# Mutations in a nanobody designed against phosphoribosyl-ATP pyrophosphatase

The target was phosphoribosyl-ATP pyrophosphatase.

Target sequence: MKTFEDLFAELSAKAARRPEGSKTVAELDAGVHGIGKKVVEEAAEVWMACEYESDAEAAEEISQLLYHVQVMMIAKGMSLEDVYTHL

Starting nanobody, numbered sequentially along the chain: QVQLVESGGALVQPGGSLRLSCAASGFTIRNSIMRWYRQAPGKEREWVAGIFVKLGVTSYEDSVEGRFTISRDDARNTVYLQMNSLKPEDTAVYYCAATLLSAPPMSVLYWGQGTQVTVSS

Computed backbone of the complex, before any changes:
């Protein structure tokens, strides 16, 4: 089972490697503005799924939001610790 | 004025070892993704290894994993590539490259001039 920490390590490695065809690399290259649009879009999907869809669909949307939040963290050079100290 | 200066390239025999250095100036490597590429004569440049310095995350091309190690020295603002068990197919010009996190976009890479590694008997 992939944890939030496991995902962060995976995405950070993709940023370092830049594998051809990577959607993560493409999103990183789009920059903070492009990543921010994805975060906002996915936050809305989380809200709608929690209002109108199954728990499984809501969990999927939440996982997508967490993915895009991590892409933003990587684009900004933020570590997990940088964020965790504010929890 | 971002600069990357590679050094340490040499002629070595198969099975030998070599350590390449990449000294960075004009930015702090801690706020960067540092990479090694190589280009053999007549071939396209290929990615070899990378390190997201602040996060300590390393990644390697399949053919070098287990033989090469990327590392850094933050105090000297320098990245290294330790190359062990060298093979003739490792012969190439090795380039250091950087993405600066403080000066997006991340698609922009800064390049060194390269250092020659030759593996032959």
């Amino acid at each position: 089972m992939k944890t939030f920490e496991d995902l962060f390590a995976e995405l950070s490695a993709k940023a370092a490697r830049r594998p051809e065809g990577s959607k993560t690399v493409a999103e990183l290259d789009a920059g903070v503005h492009g990543i921010g649009k994805k975060v906002v879009e996915e936050a809305a999907e989380v809200w709608m799924a929690c209002e109108y869809e199954s728990d499984a669909e809501a969990a999927e949307e939440i996982s997508q939001l967490l993915y895009h939040v991590q892409v933003m963290m990587i684009a900004k050079g933020m570590s997990l610790e940088d964020v965790y100290t504010h929890l | 004025q971002v600069q990357l200066v590679e050094s340490g390239g040499a002629l070595v025999q198969p099975g030998g070892s070599l350590r390449l250095s990449c000294a960075a100036s004009g930015f702090t490597i801690r706020n960067s993704i540092m990479r090694w590429y190589r280009q053999a004569p007549g071939k396209e440049r290929e990615w070899v290894a990378g390190i997201f310095v602040k996060l300590g995350v390393t990644s390697y091309e399949d053919s070098v994993e287990g033989r090469f190690t990327i590392s850094r020295d933050d105090a000297r603002n320098t990245v290294y590539l330790q190359m062990n068990s060298l093979k003739p197919e490792d012969t190439a010009v090795y380039y250091c490259a950087a993405t600066l996190l403080s000066a997006p976009p991340m698609s922009v890479l800064y390049w060194g001039q390269g250092t020659q590694v030759t593996v032959s008997s």

All structures and binding effects were computed rather than measured, and may be mistaken.

## Variant 1

The binder's Asn31 was changed to Arg in CDR1, and Met106 to Leu in CDR3. Asn31 had no lasting target contact, while Met106 rested against target Leu28.

The calculation disfavored the pair, and the starting design remained the parent sequence. No reliable binding geometry emerged, so neither mutation could be singled out as the cause.

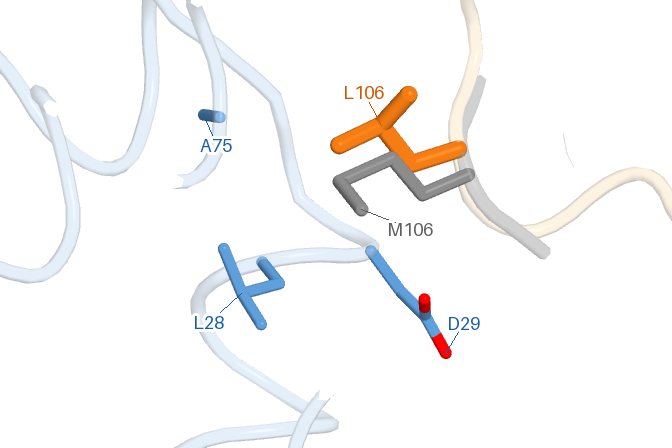
Met106 to Leu, with the old side chain in gray, the new one in orange, and target Leu28, Asp29 and Ala75 in blue. Here and below, any dashes link polar atoms that lie close in one sampled model; the text goes by what most predictions agree on, which may be fewer bonds.

## Variant 2

Two CDR2 mutations were combined, Phe52 to Ile and Leu55 to Ile. Phe52 had touched target Ala15, Ile74 and Gly77, and Leu55 had touched target Phe8 and Ser79.

This variant was predicted to stabilize the complex and became the parent sequence. Ile52 met target Ser12 instead, and Ile55 kept the leucine's partners. Binder Lys54 lost its hydrogen bond to the target Gly77 backbone and its salt bridge with Asp82, and binder Val57 left target Ala13. A smaller residue at position 52 may have seated the loop more comfortably, but the contacts alone did not explain the gain.

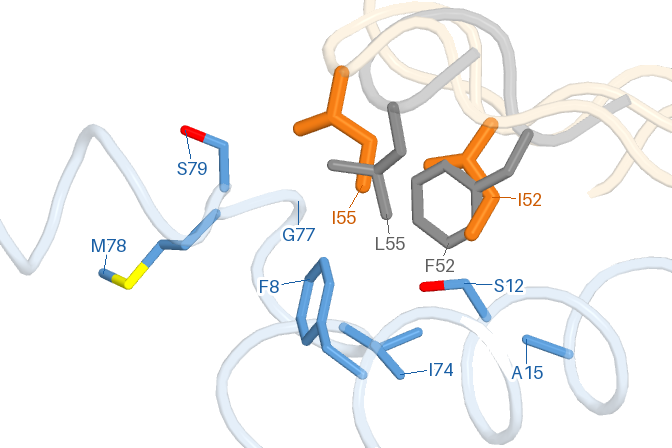
Phe52 to Ile and Leu55 to Ile, near target Phe8, Ser12, Ile74 and Ser79.

## Variant 3

In CDR2, Lys54 was mutated to Asn and Ile55 to Tyr. Lys54 had only grazed target Gly77, whereas Ile55 lay against target Phe8 and Ser79.

Together they were predicted to diminish binding sharply, and were dropped. The nanobody could not be placed with confidence. Tyrosine may have been too bulky for a site that accepted leucine and isoleucine, although Asn54 could also have contributed.

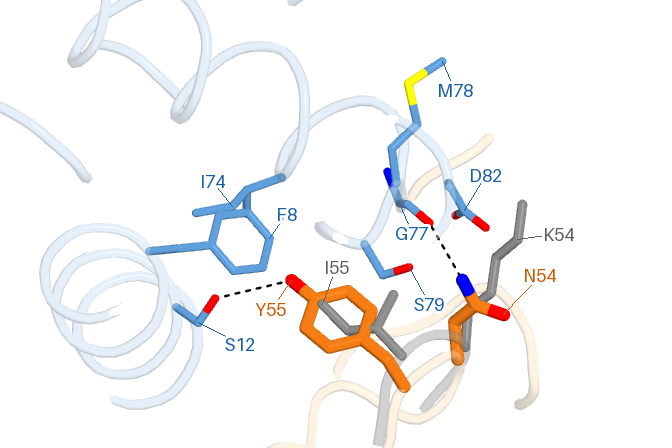
Lys54 to Asn and Ile55 to Tyr, near target Phe8, Gly77, Ser79 and Asp82.

## Variant 4

This variant paired Val57 to Thr in CDR2 with Ser107 to Gly in CDR3. Val57 had contacted target Ser12, and Ser107 had leaned on target Asp29 while hydrogen-bonding to it through the binder backbone.

Predicted binding was essentially unchanged, and the parent sequence was kept. Thr57, similar in shape to valine, still touched target Ser12. Gly107 lost the packing but preserved the hydrogen bond, which needed no side chain, and binder Ile33 parted from target Ala16. The surviving interactions apparently sufficed.

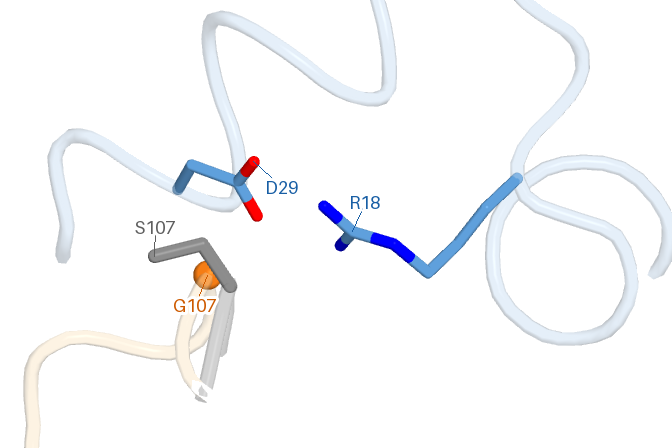
Ser107 to Gly, beside target Arg18 and Asp29.

## Variant 5

Binder Ile52, which touched target Ser12, was changed to Met, and Lys54, which brushed target Gly77, to Thr.

These mutations were predicted to destabilize the complex and were not retained. Met52 reached target Ile74 as well as Ser12, while Thr54 remained marginal at Gly77. The added contact thus brought no net benefit, perhaps because ordering a flexible methionine was costly or because the lysine had been useful.

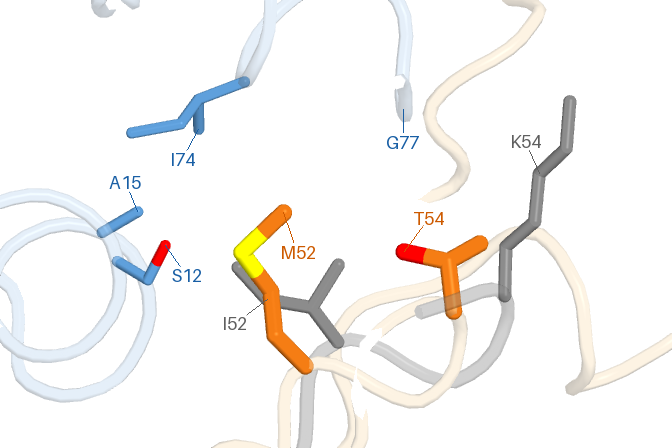
Ile52 to Met and Lys54 to Thr, with target Ser12, Ala15, Ile74 and Gly77.

## Variant 6

In CDR3, Val108 was changed to Ile and Leu109 to Ile. Val108 had no persistent partner, and Leu109 scarcely reached target Arg18.

The calculation showed no clear preference, so the parent sequence stood. Ile108 stayed out of the interface, Ile109 settled against target Arg18, and binder Ile55 picked up target Met78. This extra packing seemed too modest to matter here.

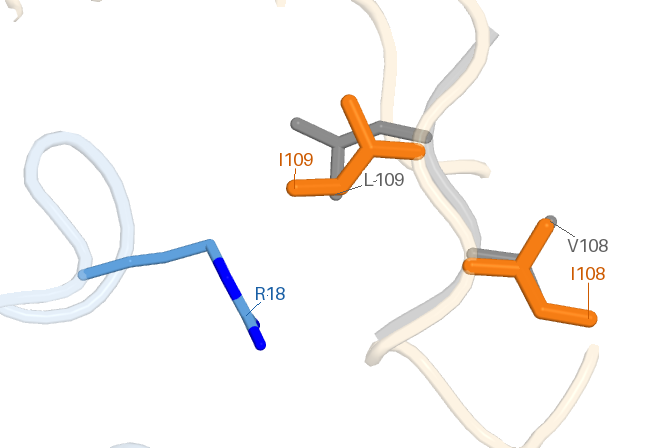
Val108 to Ile and Leu109 to Ile, with target Arg18.

## Variant 7

Gly50 to Ile in CDR2 was combined with Leu101 to Asn in CDR3. Both original residues had made only glancing contact, Gly50 with target Ala16 and Leu101 with target Ile74, Ala75 and Gly77.

The variant was strongly disfavored by the calculation and was discarded. It yielded no dependable model of the complex. There may have been no room for a branched side chain at position 50, or polar asparagine may have suited its largely nonpolar surroundings poorly.

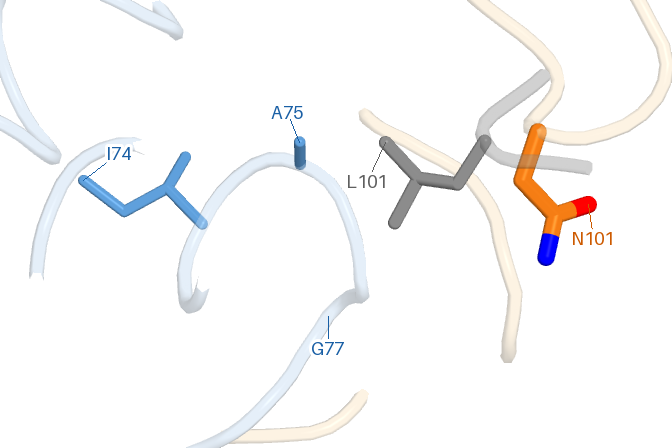
Leu101 to Asn, overlaid on the parent's pose, with target Ile74, Ala75 and Gly77.

## Variant 8

The binder received Ile52 to Tyr and Met106 to Val. Ile52 had touched target Ser12. In this parent sequence, Met106 lay against target Leu28 and Ala75, and its backbone hydrogen-bonded to target Arg18.

The pair was expected to hurt binding considerably and was rejected. The bound arrangement was uncertain, but an aromatic ring may have crowded position 52, consistent with the earlier gain when phenylalanine was replaced. Valine may also have lacked methionine's reach.

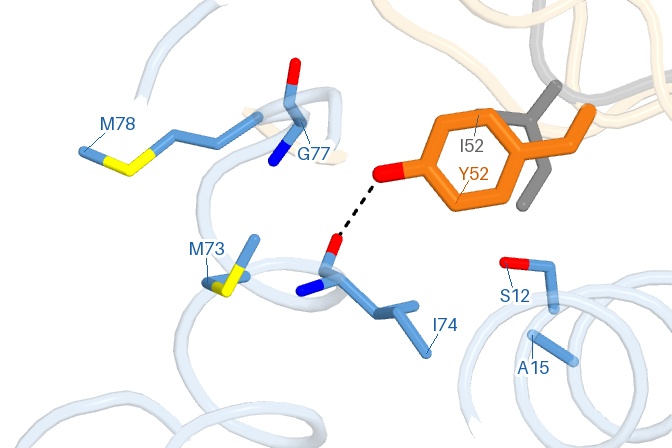
Ile52 to Tyr, among target Ser12, Ala15, Ile74 and Met78.

## Variant 9

Two CDR3 mutations were brought together, Ser107 to Gly and Leu109 to Ile. Ser107 had engaged target Asp29 through packing and a hydrogen bond from its backbone, and Leu109 had just skimmed target Arg18.

The combination was predicted to boost binding, and both mutations entered the parent sequence. Ile109 pressed against target Arg18, while Gly107 lost the hydrogen bond and only grazed Arg18 and Asp29. Binder Lys54 and Ile55 gained packing with target Gly77 and Met78, respectively, whereas binder Ile33 left target Ala16 and Met106 left target Leu28. Each mutation had already appeared in a neutral variant, so the benefit may have depended on their pairing, with flexible glycine letting the interface resettle.

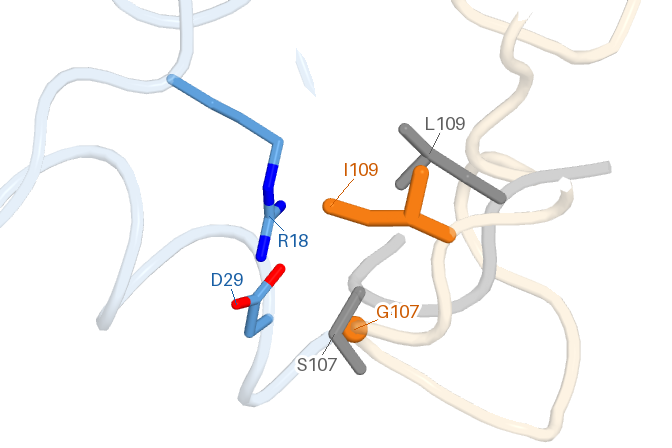
Ser107 to Gly and Leu109 to Ile, beside target Arg18 and Asp29.

## Variant 10

Arg35 in CDR1 was mutated to Lys, and Ile55 in CDR2 to Ser. Arg35 had hydrogen-bonded to the backbone of target Ala15 and Ala16 and lain against target Arg18 despite their like charges. Ile55 had covered target Phe8, Met78 and Ser79.

Marked destabilization of the complex was predicted, and neither mutation was kept. No trustworthy pose was found. Lysine retained the charge but probably could not reproduce arginine's spread of hydrogen bonds, and serine offered little nonpolar surface. Either loss could have been responsible.

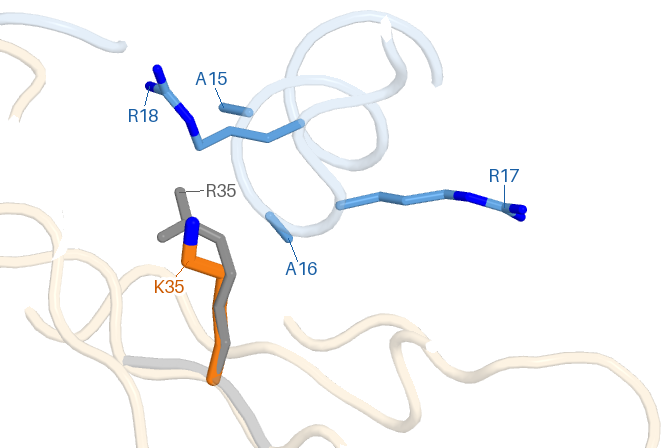
Arg35 to Lys, overlaid on the parent's pose, with target Ala15, Ala16, Arg17 and Arg18.

## Variant 11

This variant carried Ile52 to Val and Gly107 to Lys. Ile52 had contacted target Ser12, and Gly107 had sat at the fringe of target Arg18 and Asp29.

The calculation heavily disfavored it, leaving the parent sequence in place. Its contacts could not be assigned reliably. Valine may have underfilled position 52, or lysine may have restricted the loop and brought unwelcome positive charge near target Arg18.

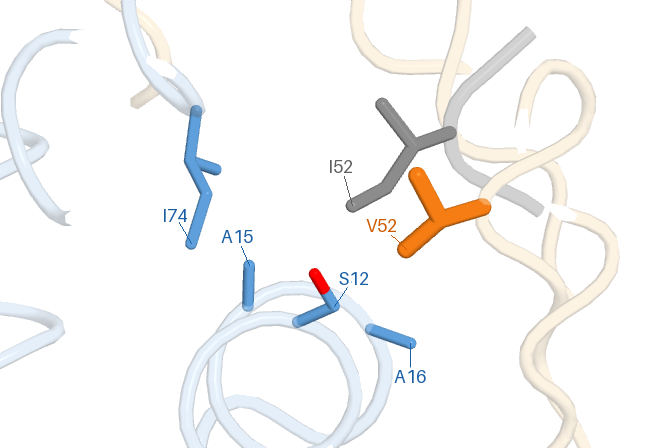
Ile52 to Val, with target Ser12, Ala15, Ala16 and Ile74.

## Variant 12

Binder Arg35 was changed to Gln, and Ser59 in CDR2 to Arg. Arg35 had bonded to the target backbone at Ala15 and Ala16 and flanked Arg18, while Ser59 had touched target Ala13.

These mutations were predicted to diminish binding greatly and were set aside. As with the other replacement of Arg35, no convincing complex formed in the model. This suggested a need for its guanidinium group, though a bulky Arg59 could also have interfered.

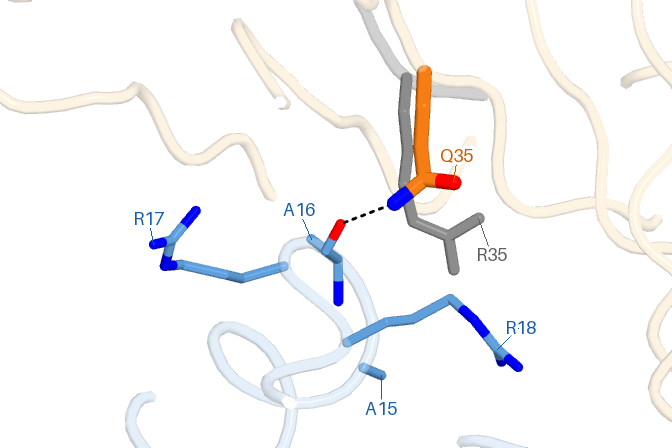
Arg35 to Gln, with target Ala15, Ala16, Arg17 and Arg18.

## Variant 13

Ile55 to Leu, a return to the starting residue, was paired with Met106 to Thr. Ile55 had rested on target Phe8, Met78 and Ser79, and Met106 by now on target Gly31.

The calculation favored this variant, which became the parent sequence. Leu55 added target Gly77 to the existing contacts. Thr106 stayed against target Gly31 and hydrogen-bonded to the Asp29 backbone, while binder Ser59 lost touch with target Ala13. The broader packing, the new hydrogen bond or both plausibly produced the gain.

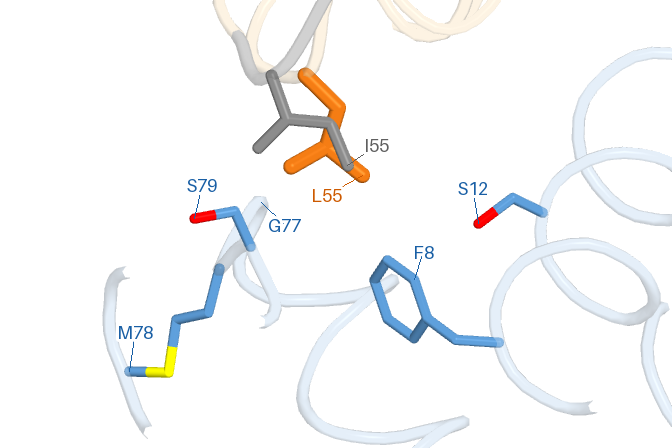
Ile55 to Leu, with target Phe8, Gly77, Met78 and Ser79.

## Variant 14

The binder's Lys54 was mutated to Arg and Ile109 to Phe. They had packed against target Gly77 and Arg18, respectively.

The changes were expected to hurt binding severely and were not carried forward. No well-defined pose was obtained. Each kept the charged or nonpolar character of its position but added bulk, so crowding at either site was a possible cause.

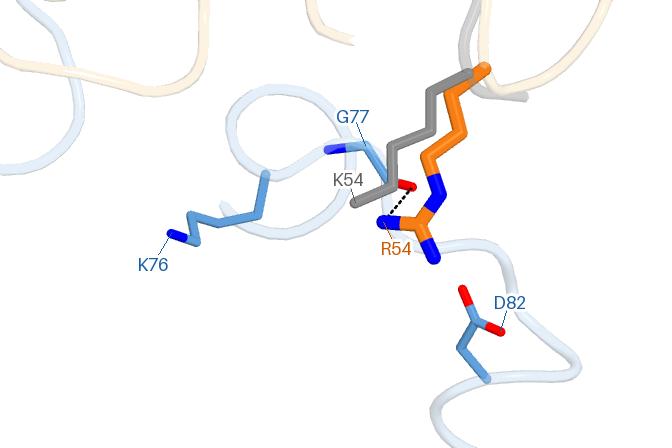
Lys54 to Arg, near target Lys76, Gly77 and Asp82.

## Variant 15

In CDR3, Pro105 was changed to Asn and Thr106 back to Met. Pro105 had made no stable contact, while Thr106 had touched target Gly31 and bonded to the Asp29 backbone.

The pair was predicted to stabilize the complex and was adopted into the parent sequence. Asn105 only brushed target Asp29, but Met106 lay against target Asp29 and Ala75. Backbone-to-backbone hydrogen bonds now joined binder Met106 to target Asp29 and binder Ser102 to target Ala75. Since methionine had occupied position 106 earlier without these bonds, removing proline's constraint probably let the loop align with the target backbone.

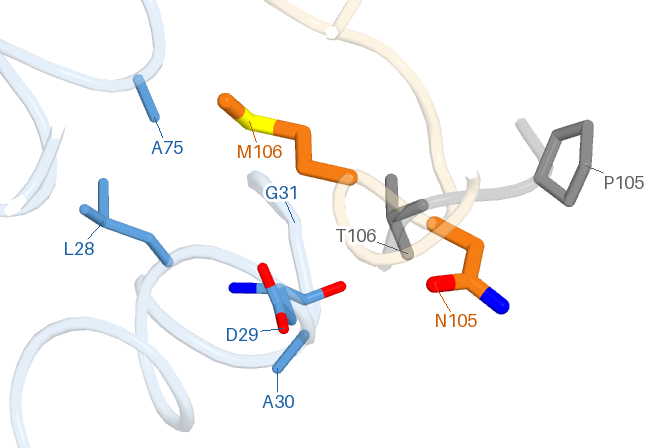
Pro105 to Asn and Thr106 to Met, with target Leu28, Asp29, Gly31 and Ala75.

## Variant 16

Ile29 to Val in the binder's CDR1 accompanied Ser102 to Ala in CDR3. Ile29 had no regular target partner. Ser102 had hydrogen-bonded to target Lys76 in addition to its backbone bond with Ala75.

The variant was expected neither to help nor to hurt, and the parent sequence was retained. Val29 remained outside the interface, and Ala102 kept the backbone bond but lost the link to target Lys76. That link therefore appeared dispensable.

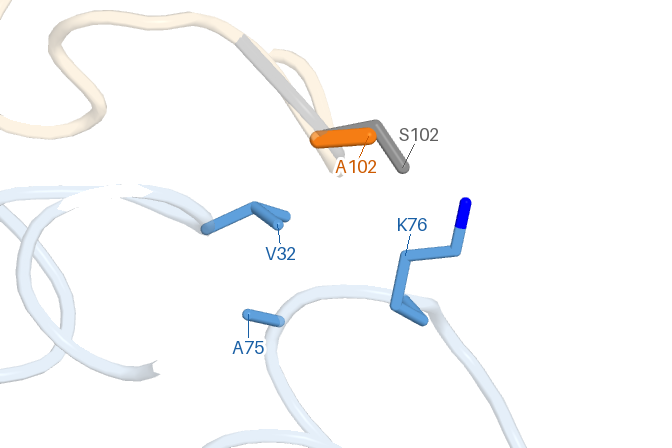
Ser102 to Ala, with target Val32, Ala75 and Lys76.

## Final design and target preferences

Variant 15 was the best design overall, with a confidently modelled interface and far better predicted binding than the start. Its net mutations were Phe52 to Ile, Pro105 to Asn, Ser107 to Gly and Leu109 to Ile.

Final sequence: QVQLVESGGALVQPGGSLRLSCAASGFTIRNSIMRWYRQAPGKEREWVAGIIVKLGVTSYEDSVEGRFTISRDDARNTVYLQMNSLKPEDTAVYYCAATLLSAPNMGVIYWGQGTQVTVSS

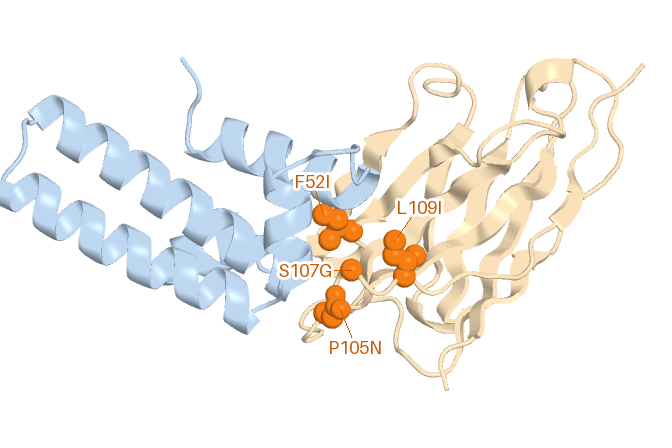
The final complex, with the target in pale blue, the binder in pale orange and side chains that differ from the start as orange spheres.

Because mutations came in pairs, preferences at single positions remained inferences. The predictions favored a binder that held the target backbone at Ala15 and Ala16 through Arg35. Framework Trp47 also bonded to target Ala16, and binder Ile33 touched Ala15, though neither was varied. In CDR2, they favored medium-sized aliphatic side chains, with Ile52 against target Ser12 and leucine or isoleucine at 55 against target Phe8, Met78 and Ser79. Lys54 was best left in place, while position 57 accepted valine or threonine.

In CDR3, the predictions favored a pliable loop, with Asn105 and Gly107, whose backbone at 102 and 106 bonded to target Ala75 and Asp29. Methionine or threonine suited position 106, depending on its neighbors, and isoleucine at 109 suited target Arg18. Disfavored variants had replaced Arg35 or Lys54, placed large residues at 50, 59, 107 or 109, or put tyrosine at 52 or 55. Others carried valine or methionine at 52, small polar residues at 55 or 101, or leucine or valine at 106.